The target is the cytochrome b5 heme-binding domain of Delta 8-(E)-sphingolipid desaturase from Kluyveromyces lactis. The site is a largely helical surface where aromatic side chains lie among lysines, and the binder is an antibody Fv.

Target sequence: SRVLSRRDIADRIAKGQTIVIYEDSVLNLDKWIKFHPGGDKSIYHMIGRDATDEMNAYHDDQTITKFKIWKIGRID

Starting design: VH: EVQLLESGGGLVQPGGSLRLSCAASGFDVDSYLDSWVRQAPGKGLEWVSAIVISDGSTYYADSVKGRFTISRDNSKNTLYLQMNSLRAEDTAVYYCAKDVSLPIYWGQGTLVTVSS VL: DIQMTQSPSSLSASVGDRVTITCRASQSIYKYFNWYQQKPGKAPKLLIYAASTLQSGVPSRFSGSGSGTDFTLTISSLQPEDFATYYCQQEYNFVRWTFGQGTKVEIK

Structure prediction before any mutation:
Amino acid sequence: SRVLSRRDIADRIAKGQTIVIYEDSVLNLDKWIKFHPGGDKSIYHMIGRDATDEMNAYHDDQTITKFKIWKIGRID
Amino acid sequence: EVQLLESGGGLVQPGGSLRLSCAASGFDVDSYLDSWVRQAPGKGLEWVSAIVISDGSTYYADSVKGRFTISRDNSKNTLYLQMNSLRAEDTAVYYCAKDVSLPIYWGQGTLVTVSS
Amino acid sequence: DIQMTQSPSSLSASVGDRVTITCRASQSIYKYFNWYQQKPGKAPKLLIYAASTLQSGVPSRFSGSGSGTDFTLTISSLQPEDFATYYCQQEYNFVRWTFGQGTKVEIK
Repeated sequence: SRVLSRRDIADRIAKGQTIVIYEDSVLNLDKWIKFHPGGDKSIYHMIGRDATDEMNAYHDDQTITKFKIWKIGRID
Repeated sequence: EVQLLESGGGLVQPGGSLRLSCAASGFDVDSYLDSWVRQAPGKGLEWVSAIVISDGSTYYADSVKGRFTISRDNSKNTLYLQMNSLRAEDTAVYYCAKDVSLPIYWGQGTLVTVSS
Repeated sequence: DIQMTQSPSSLSASVGDRVTITCRASQSIYKYFNWYQQKPGKAPKLLIYAASTLQSGVPSRFSGSGSGTDFTLTISSLQPEDFATYYCQQEYNFVRWTFGQGTKVEIK
């Protein structure tokens, strides 16, 4: 998969994308925010950083598997 | 302006093959999911196939599984649908769709006619 | 597979009428639900996403409601340019989309 630098991530966030890092995966969670009730509040504090622990604590394995469909690359 | 352009449609005999292409004009579309959706004359929309960009995994409707292959050229950002063992019921306008979260970009469609 | 059952299959209405189209999912899909408009010879056009959010440029006479299994598209005052076929679509399964059978709206 594509390797994304911290600069690539920052550029995407500047364009308004909802970028979250889970393990070594870079995820775009725009659809989660727009379609899931309460989604924006649960993700807002994770944007631009490694949120592995938060995601594991707040979401079951099925939800995390769905998030991984939105992987756009891995962290450099 | 992003425009998706399908090509490769045409008239083919049953049992024949065609390869459809879908390319973005303007700039690269940074999608996470690319799909084909078809519409038979006078009928509704039917999802056909999808490819997940991140891991390359592919998915097919039961009606086309084993006969159609979705693929993508990462260097050209071009989506393909290889259609083999074509049947009359495959006659449809085939649309590509590129999902960049929102919007989902749709092409204008290419007609495939399977007839003896 | 998530089945989308749309009704009616067709309807005929006058300019100015209130038009309602329904769509039922075979399982809860939360708000992972879209409405499309399609005119003859054209690609589908997104009207409403996330069940109730109007896509940019869509007139305010269109509205959507629902969550879970039951969804409604309403056109509050039908206009001549609203002659089209309307499709519901689920994307709860982000990979395997399914569409309703369509509702053809004819202007008298």

Numbering is sequential along each chain, and antibody residues are marked heavy or light. Every structure here is a computed model, and every outcome a prediction rather than a measurement. Each mutant is built on, and compared with, the working design, meaning the best so far.

## Mutant 1: light 31 and 50

Light Lys31→Phe in CDR-L1 and light Ala50→Ile in CDR-L2 alter two neighbors of target Phe35: the lysine grazes it, and the alanine rests against it. The mutant ranks lower. Its complex cannot be modeled reliably, so contacts offer no explanation.

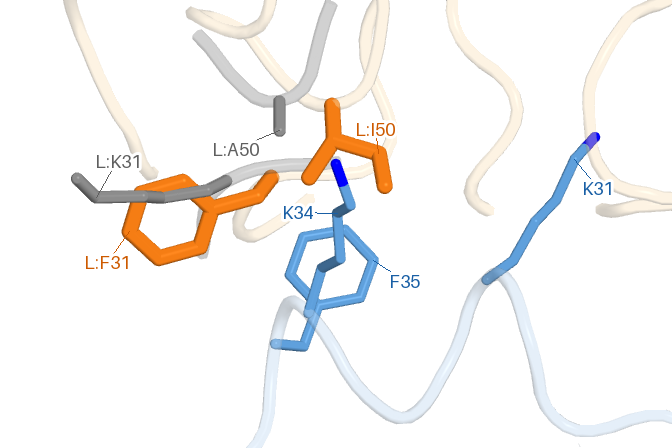
Light Lys31→Phe and Ala50→Ile, with old side chains gray, new ones orange, and target Lys31, Lys34 and Phe35 blue. In every panel, a dashed line is a polar contact in that particular model; only those that persist from model to model count as bonds in the text.

## Mutant 2: light 49 and 50

The framework substitution light Tyr49→Phe accompanies light Ala50→Thr. Both original residues lie against target Phe35. The pair is predicted to destabilize the complex.

Light Thr50 still meets that ring, but light Phe49 only brushes target Lys34, and light Glu91 also loses target Phe35. The branched threonine or the missing hydroxyl may disturb the fit around the ring.

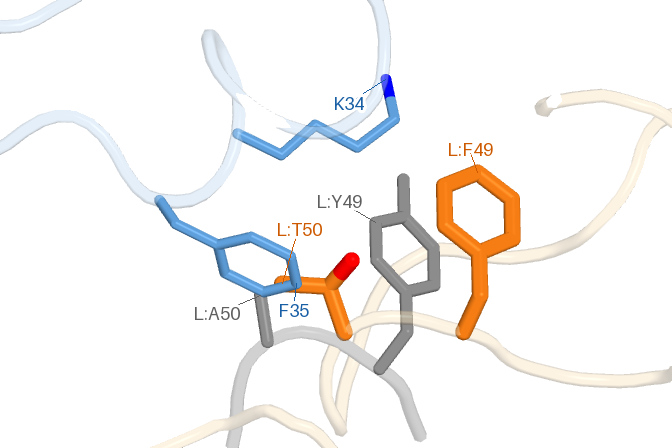
Light Tyr49→Phe and Ala50→Thr beside target Lys34 and Phe35.

## Mutant 3: heavy 29 and light 32

Heavy Val29→Leu changes a CDR-H1 residue with no lasting target contact, while light Tyr32→Trp enlarges a CDR-L1 ring touching target Phe35. This is a better predicted binder, and it becomes the working design.

Light Trp32 spans target Lys31, Trp32, Phe35 and Trp70, and heavy Ser54 gains a hydrogen bond to the backbone of target Lys68. Heavy Leu29 stays out of the interface, so the broad indole is the likelier contributor, though neither substitution is tested alone.

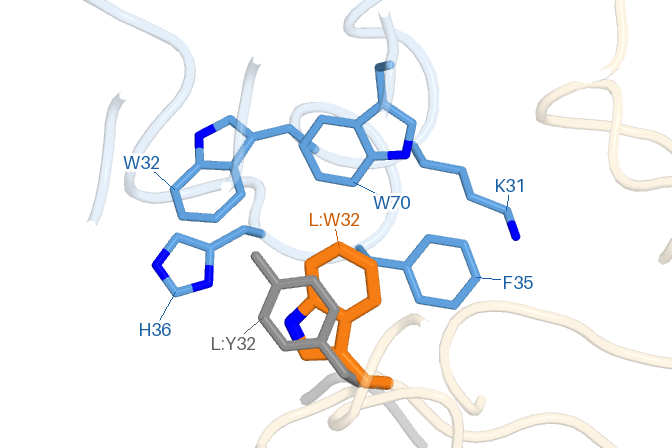
Light Tyr32→Trp with target Lys31, Trp32, Phe35, His36 and Trp70.

## Mutant 4: heavy 28 and light 50

Heavy Asp28→Gly removes a CDR-H1 side chain that skims target Arg2, and light Ala50→Thr again replaces the methyl against target Phe35. The mutant ranks far lower, with no dependable model of the complex. Glycine might loosen the loop, or threonine might crowd the ring.

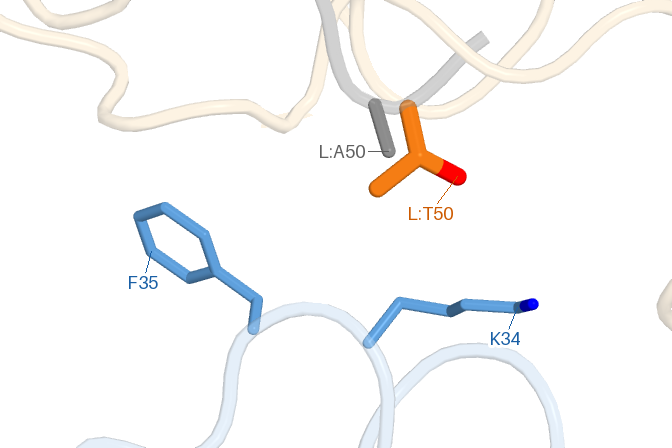
Light Ala50→Thr near target Lys34 and Phe35.

## Mutant 5: light 32 and 33

Light Trp32→Lys replaces the indole lying across the target's aromatic patch, and light Phe33→Val shrinks a neighbor that hardly reaches target Phe35. Together they are predicted to be damaging.

Light Lys32 retains only target Phe35, while light Val33 remains marginal. A slender, positive side chain probably covers the patch poorly, especially beside the target's lysines.

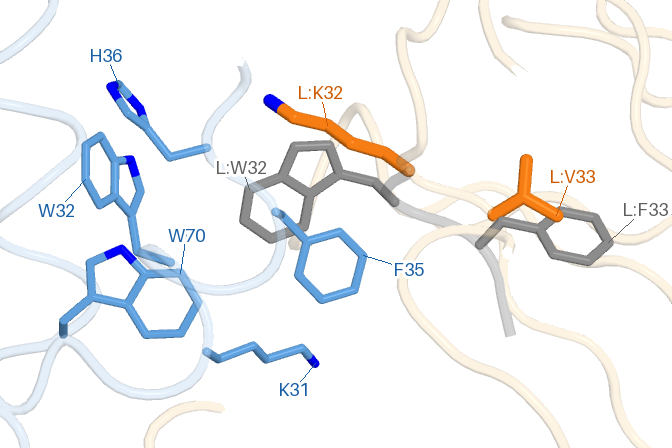
Light Trp32→Lys and Phe33→Val with target Lys31, Trp32, Phe35 and Trp70.

## Mutant 6: heavy 101

Heavy Ser101→Tyr puts a ring in CDR-H3, where serine makes only glancing contact with target Asp30 and Lys31. The substitution is predicted to stabilize the complex and joins the working design.

The tyrosine lies against target Asn28 and Trp70 and makes a backbone hydrogen bond to target Lys34. It apparently covers surface beyond serine's reach.

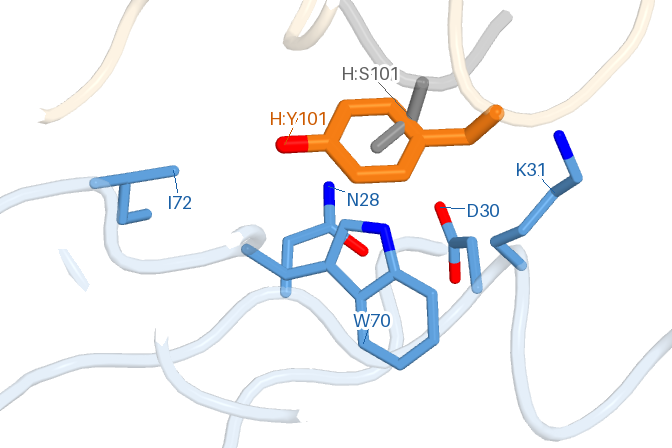
Heavy Ser101→Tyr among target Asn28, Asp30, Lys31 and Trp70.

## Mutant 7: heavy 32 and light 32

Heavy Tyr32→Phe alters a CDR-H1 residue that hydrogen-bonds to target Lys31 and rests on target Ile69 and Trp70. Alongside it, light Trp32→Leu removes the indole from the aromatic patch. The result is a much poorer predicted binder.

Heavy Phe32 preserves the packing but lacks the hydrogen bond, and light Leu32 reaches only target Phe35. Both losses plausibly contribute.

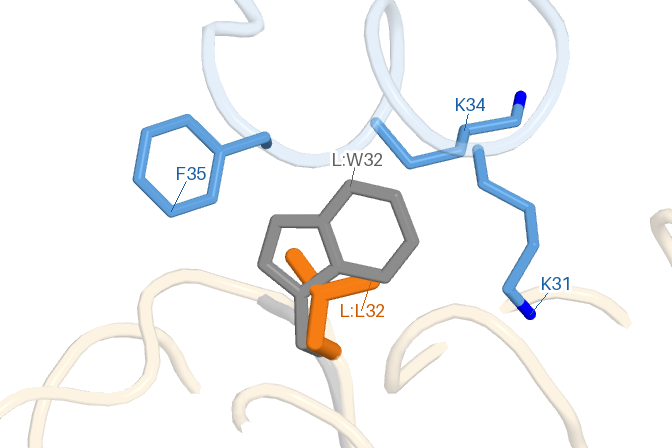
Light Trp32→Leu near target Lys31, Lys34 and Phe35, with the old binder laid onto the new pose.

## Mutant 8: heavy 30 and light 91

Heavy Asp30→Trp in CDR-H1 and light Glu91→Trp in CDR-L3 replace acids that form salt bridges with target Arg12 and Lys31, respectively. The glutamate also touches target Phe35. This combination is predicted to be severely damaging. No trustworthy pose emerges, though tryptophan could preserve neither charge pair.

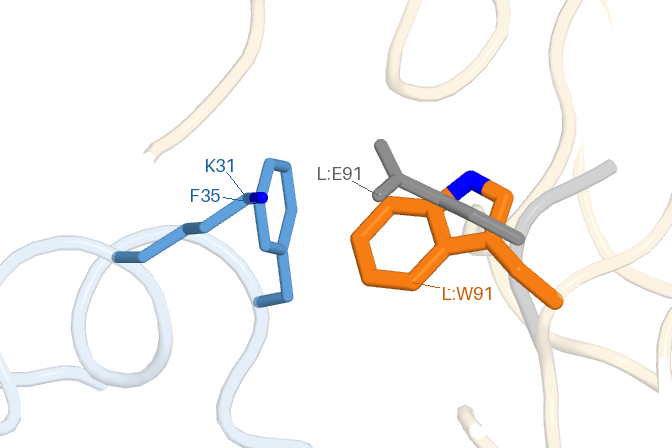
Light Glu91→Trp beside target Lys31 and Phe35.

## Mutant 9: heavy 52 and light 50

Heavy Val52→Arg changes a CDR-H2 contact with target Ile69, and light Ala50→Leu changes one with target Phe35. The mutant ranks far below the working design. Its placement on the target is uncertain, so crowding at these nonpolar contacts is only a possible cause.

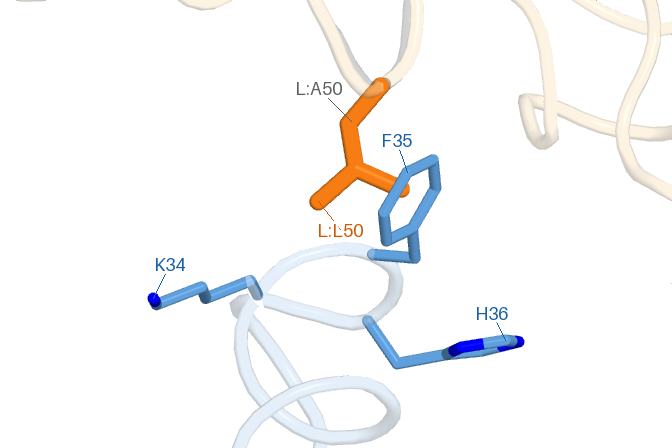
Light Ala50→Leu near target Lys34, Phe35 and His36, with the mutant laid onto the earlier design's pose.

## Mutant 10: light 91

Light Glu91→Phe replaces, on its own, the acid that pairs with target Lys31 and touches target Phe35. It gives a poorer predicted binder.

The ring contacts both residues, but the salt bridge disappears, as do hydrogen bonds from heavy Tyr32 and Tyr101. Nonpolar contact seems an inadequate replacement for charge here.

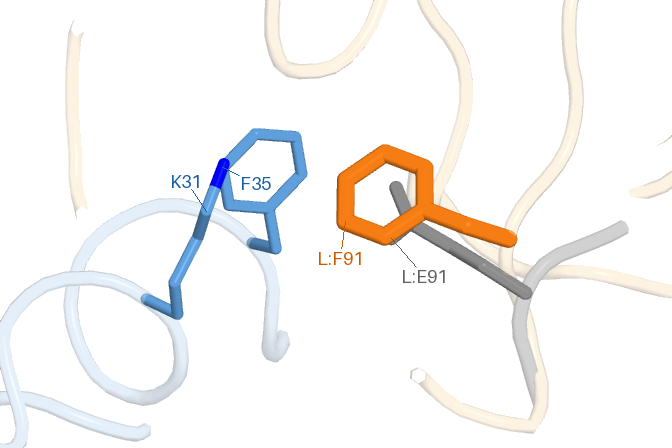
Light Glu91→Phe with target Lys31 and Phe35.

## Mutant 11: heavy 32

Heavy Tyr32→Val shortens the residue that bonds to target Lys31 and covers target Ile69 and Trp70. The change is predicted to destabilize the complex.

Valine keeps only target Trp70, and heavy Tyr101 loses its backbone bond to target Lys34. The position likely needs more reach and a polar tip.

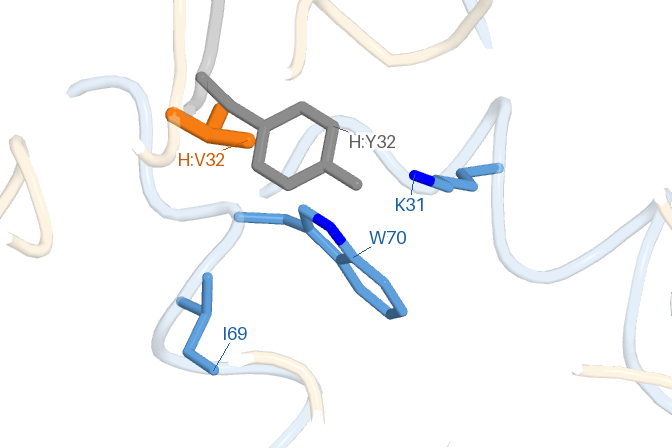
Heavy Tyr32→Val beside target Lys31, Ile69 and Trp70.

## Mutant 12: heavy 102 and light 34

Heavy Leu102→Asp replaces a CDR-H3 residue nestled against target Lys31, Lys34 and Phe35, with a backbone hydrogen bond to that Lys34. Light Asn34→Leu alters a faint contact with target Phe35. The mutant ranks lower.

Heavy Asp102 gains a salt bridge with target Lys34 but gives up leucine's contacts, and light Leu34 has no steady partner. The new charge pair apparently cannot repay the lost packing.

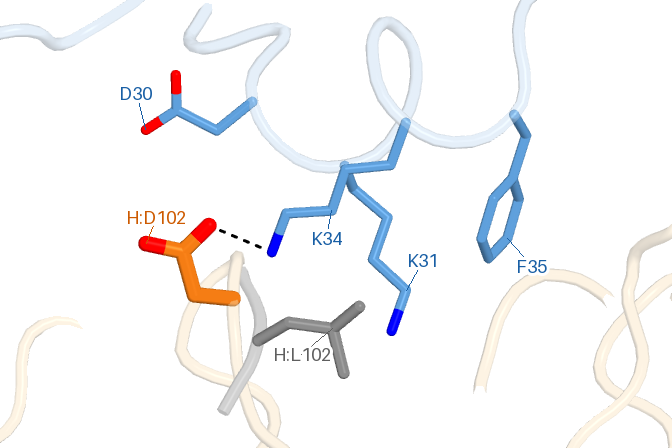
Heavy Leu102→Asp among target Asp30, Lys31, Lys34 and Phe35.

## Mutant 13: heavy 32

Heavy Tyr32→Leu puts a larger aliphatic side chain than valine where tyrosine meets target Lys31, Ile69 and Trp70. The substitution is predicted to be damaging.

Leucine retains both nonpolar contacts, yet the hydrogen bond to target Lys31 is gone, along with heavy Tyr101's backbone bond. This suggests that hydrophobic contact alone is insufficient.

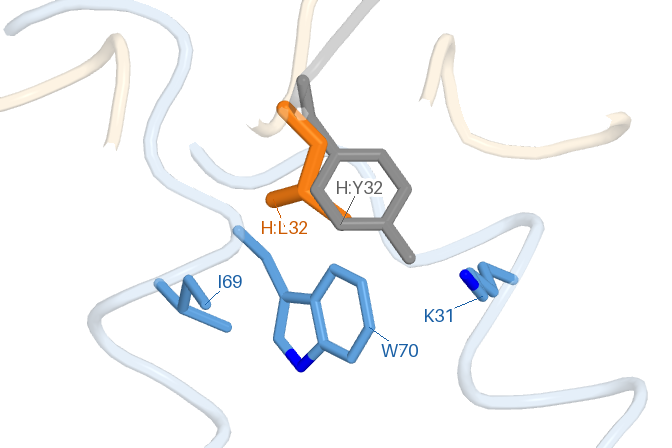
Heavy Tyr32→Leu with target Lys31, Ile69 and Trp70.

## Mutant 14: heavy 32 and 54

Heavy Tyr32→Asp exchanges the same ring for an acid near target Lys31, while heavy Ser54→Gly removes a CDR-H2 side chain touching target Lys71. A far poorer predicted binder results.

Heavy Asp32 touches and hydrogen-bonds to target Trp70, but forms no salt bridge and loses target Ile69. Heavy Gly54 scarcely reaches target Lys71. Both replacements are probably too short.

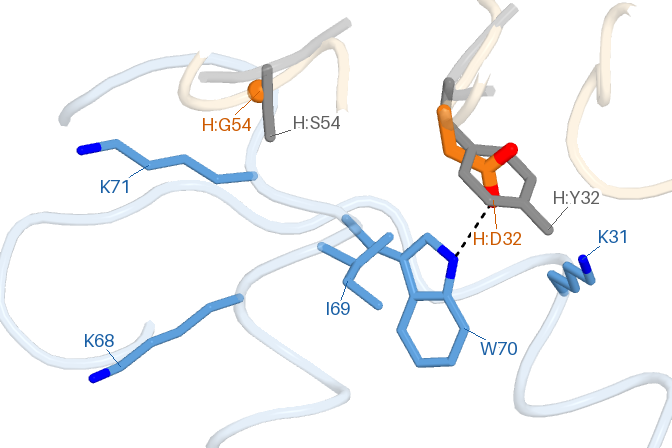
Heavy Tyr32→Asp and Ser54→Gly near target Lys31, Ile69, Trp70 and Lys71.

## Mutant 15: heavy 52 and light 31

Heavy Val52→Ala trims a contact with target Ile69, and light Lys31→Ser shortens a residue at the fringe of target Phe35. The pair is predicted to be advantageous, and both are kept.

Each new residue retains its predecessor's contact, while heavy Ser54 now meets target Ile69 and light Asn34 settles against target Phe35. Smaller side chains may allow a closer approach, and shedding a positive charge may suit this lysine-rich site. Their separate effects are unknown.

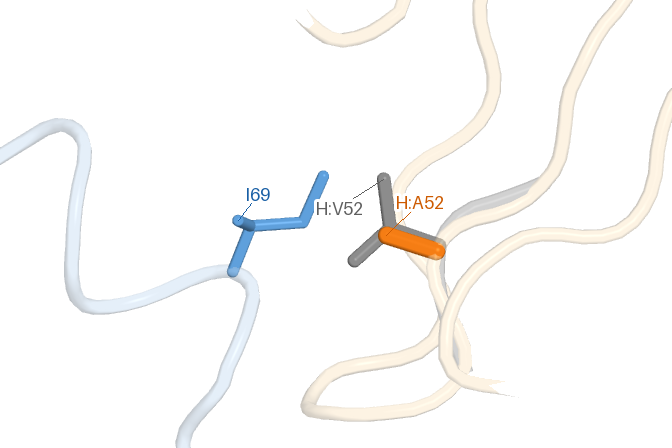
Heavy Val52→Ala beside target Ile69.

## The resulting design

The best design overall carries heavy Val29→Leu, Val52→Ala and Ser101→Tyr, with light Lys31→Ser and Tyr32→Trp. It ranks far higher than the start, and its interface is modeled with confidence.

Final design: VH: EVQLLESGGGLVQPGGSLRLSCAASGFDLDSYLDSWVRQAPGKGLEWVSAIAISDGSTYYADSVKGRFTISRDNSKNTLYLQMNSLRAEDTAVYYCAKDVYLPIYWGQGTLVTVSS VL: DIQMTQSPSSLSASVGDRVTITCRASQSIYSWFNWYQQKPGKAPKLLIYAASTLQSGVPSRFSGSGSGTDFTLTISSLQPEDFATYYCQQEYNFVRWTFGQGTKVEIK

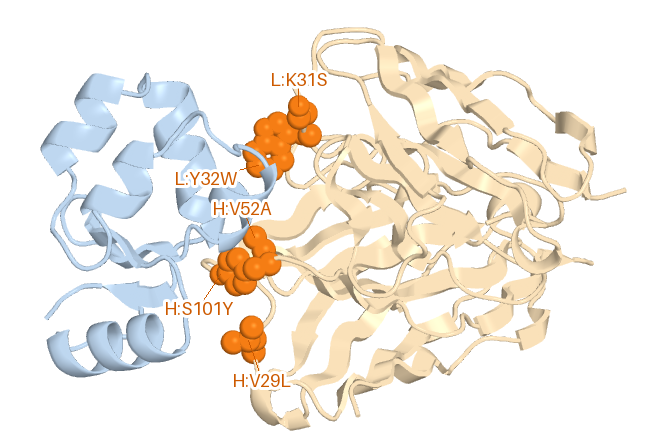
The whole final complex, with the target pale blue, the binder pale orange, and side chains that differ from the start as orange spheres.

The predictions favor broad aromatic coverage of target Phe35 and Trp70. Tryptophan at light 32 reaches both, while tyrosines at heavy 32 and 101 and the unvaried light Phe94 meet target Trp70. Heavy Leu102 and light Tyr49 and Ala50 surround target Phe35.

Target Lys31 appears best served by polar partners: a hydrogen bond from heavy Tyr32 and salt bridges from light Glu91 and heavy Asp99, the latter never varied. Small residues are favored at heavy 52 and light 31 and 50, although that evidence comes entirely from paired substitutions. The predictions argue against adding bulk at those positions, shrinking the aromatic at position 32 of either chain, or trading light Glu91's charge for a hydrophobic ring.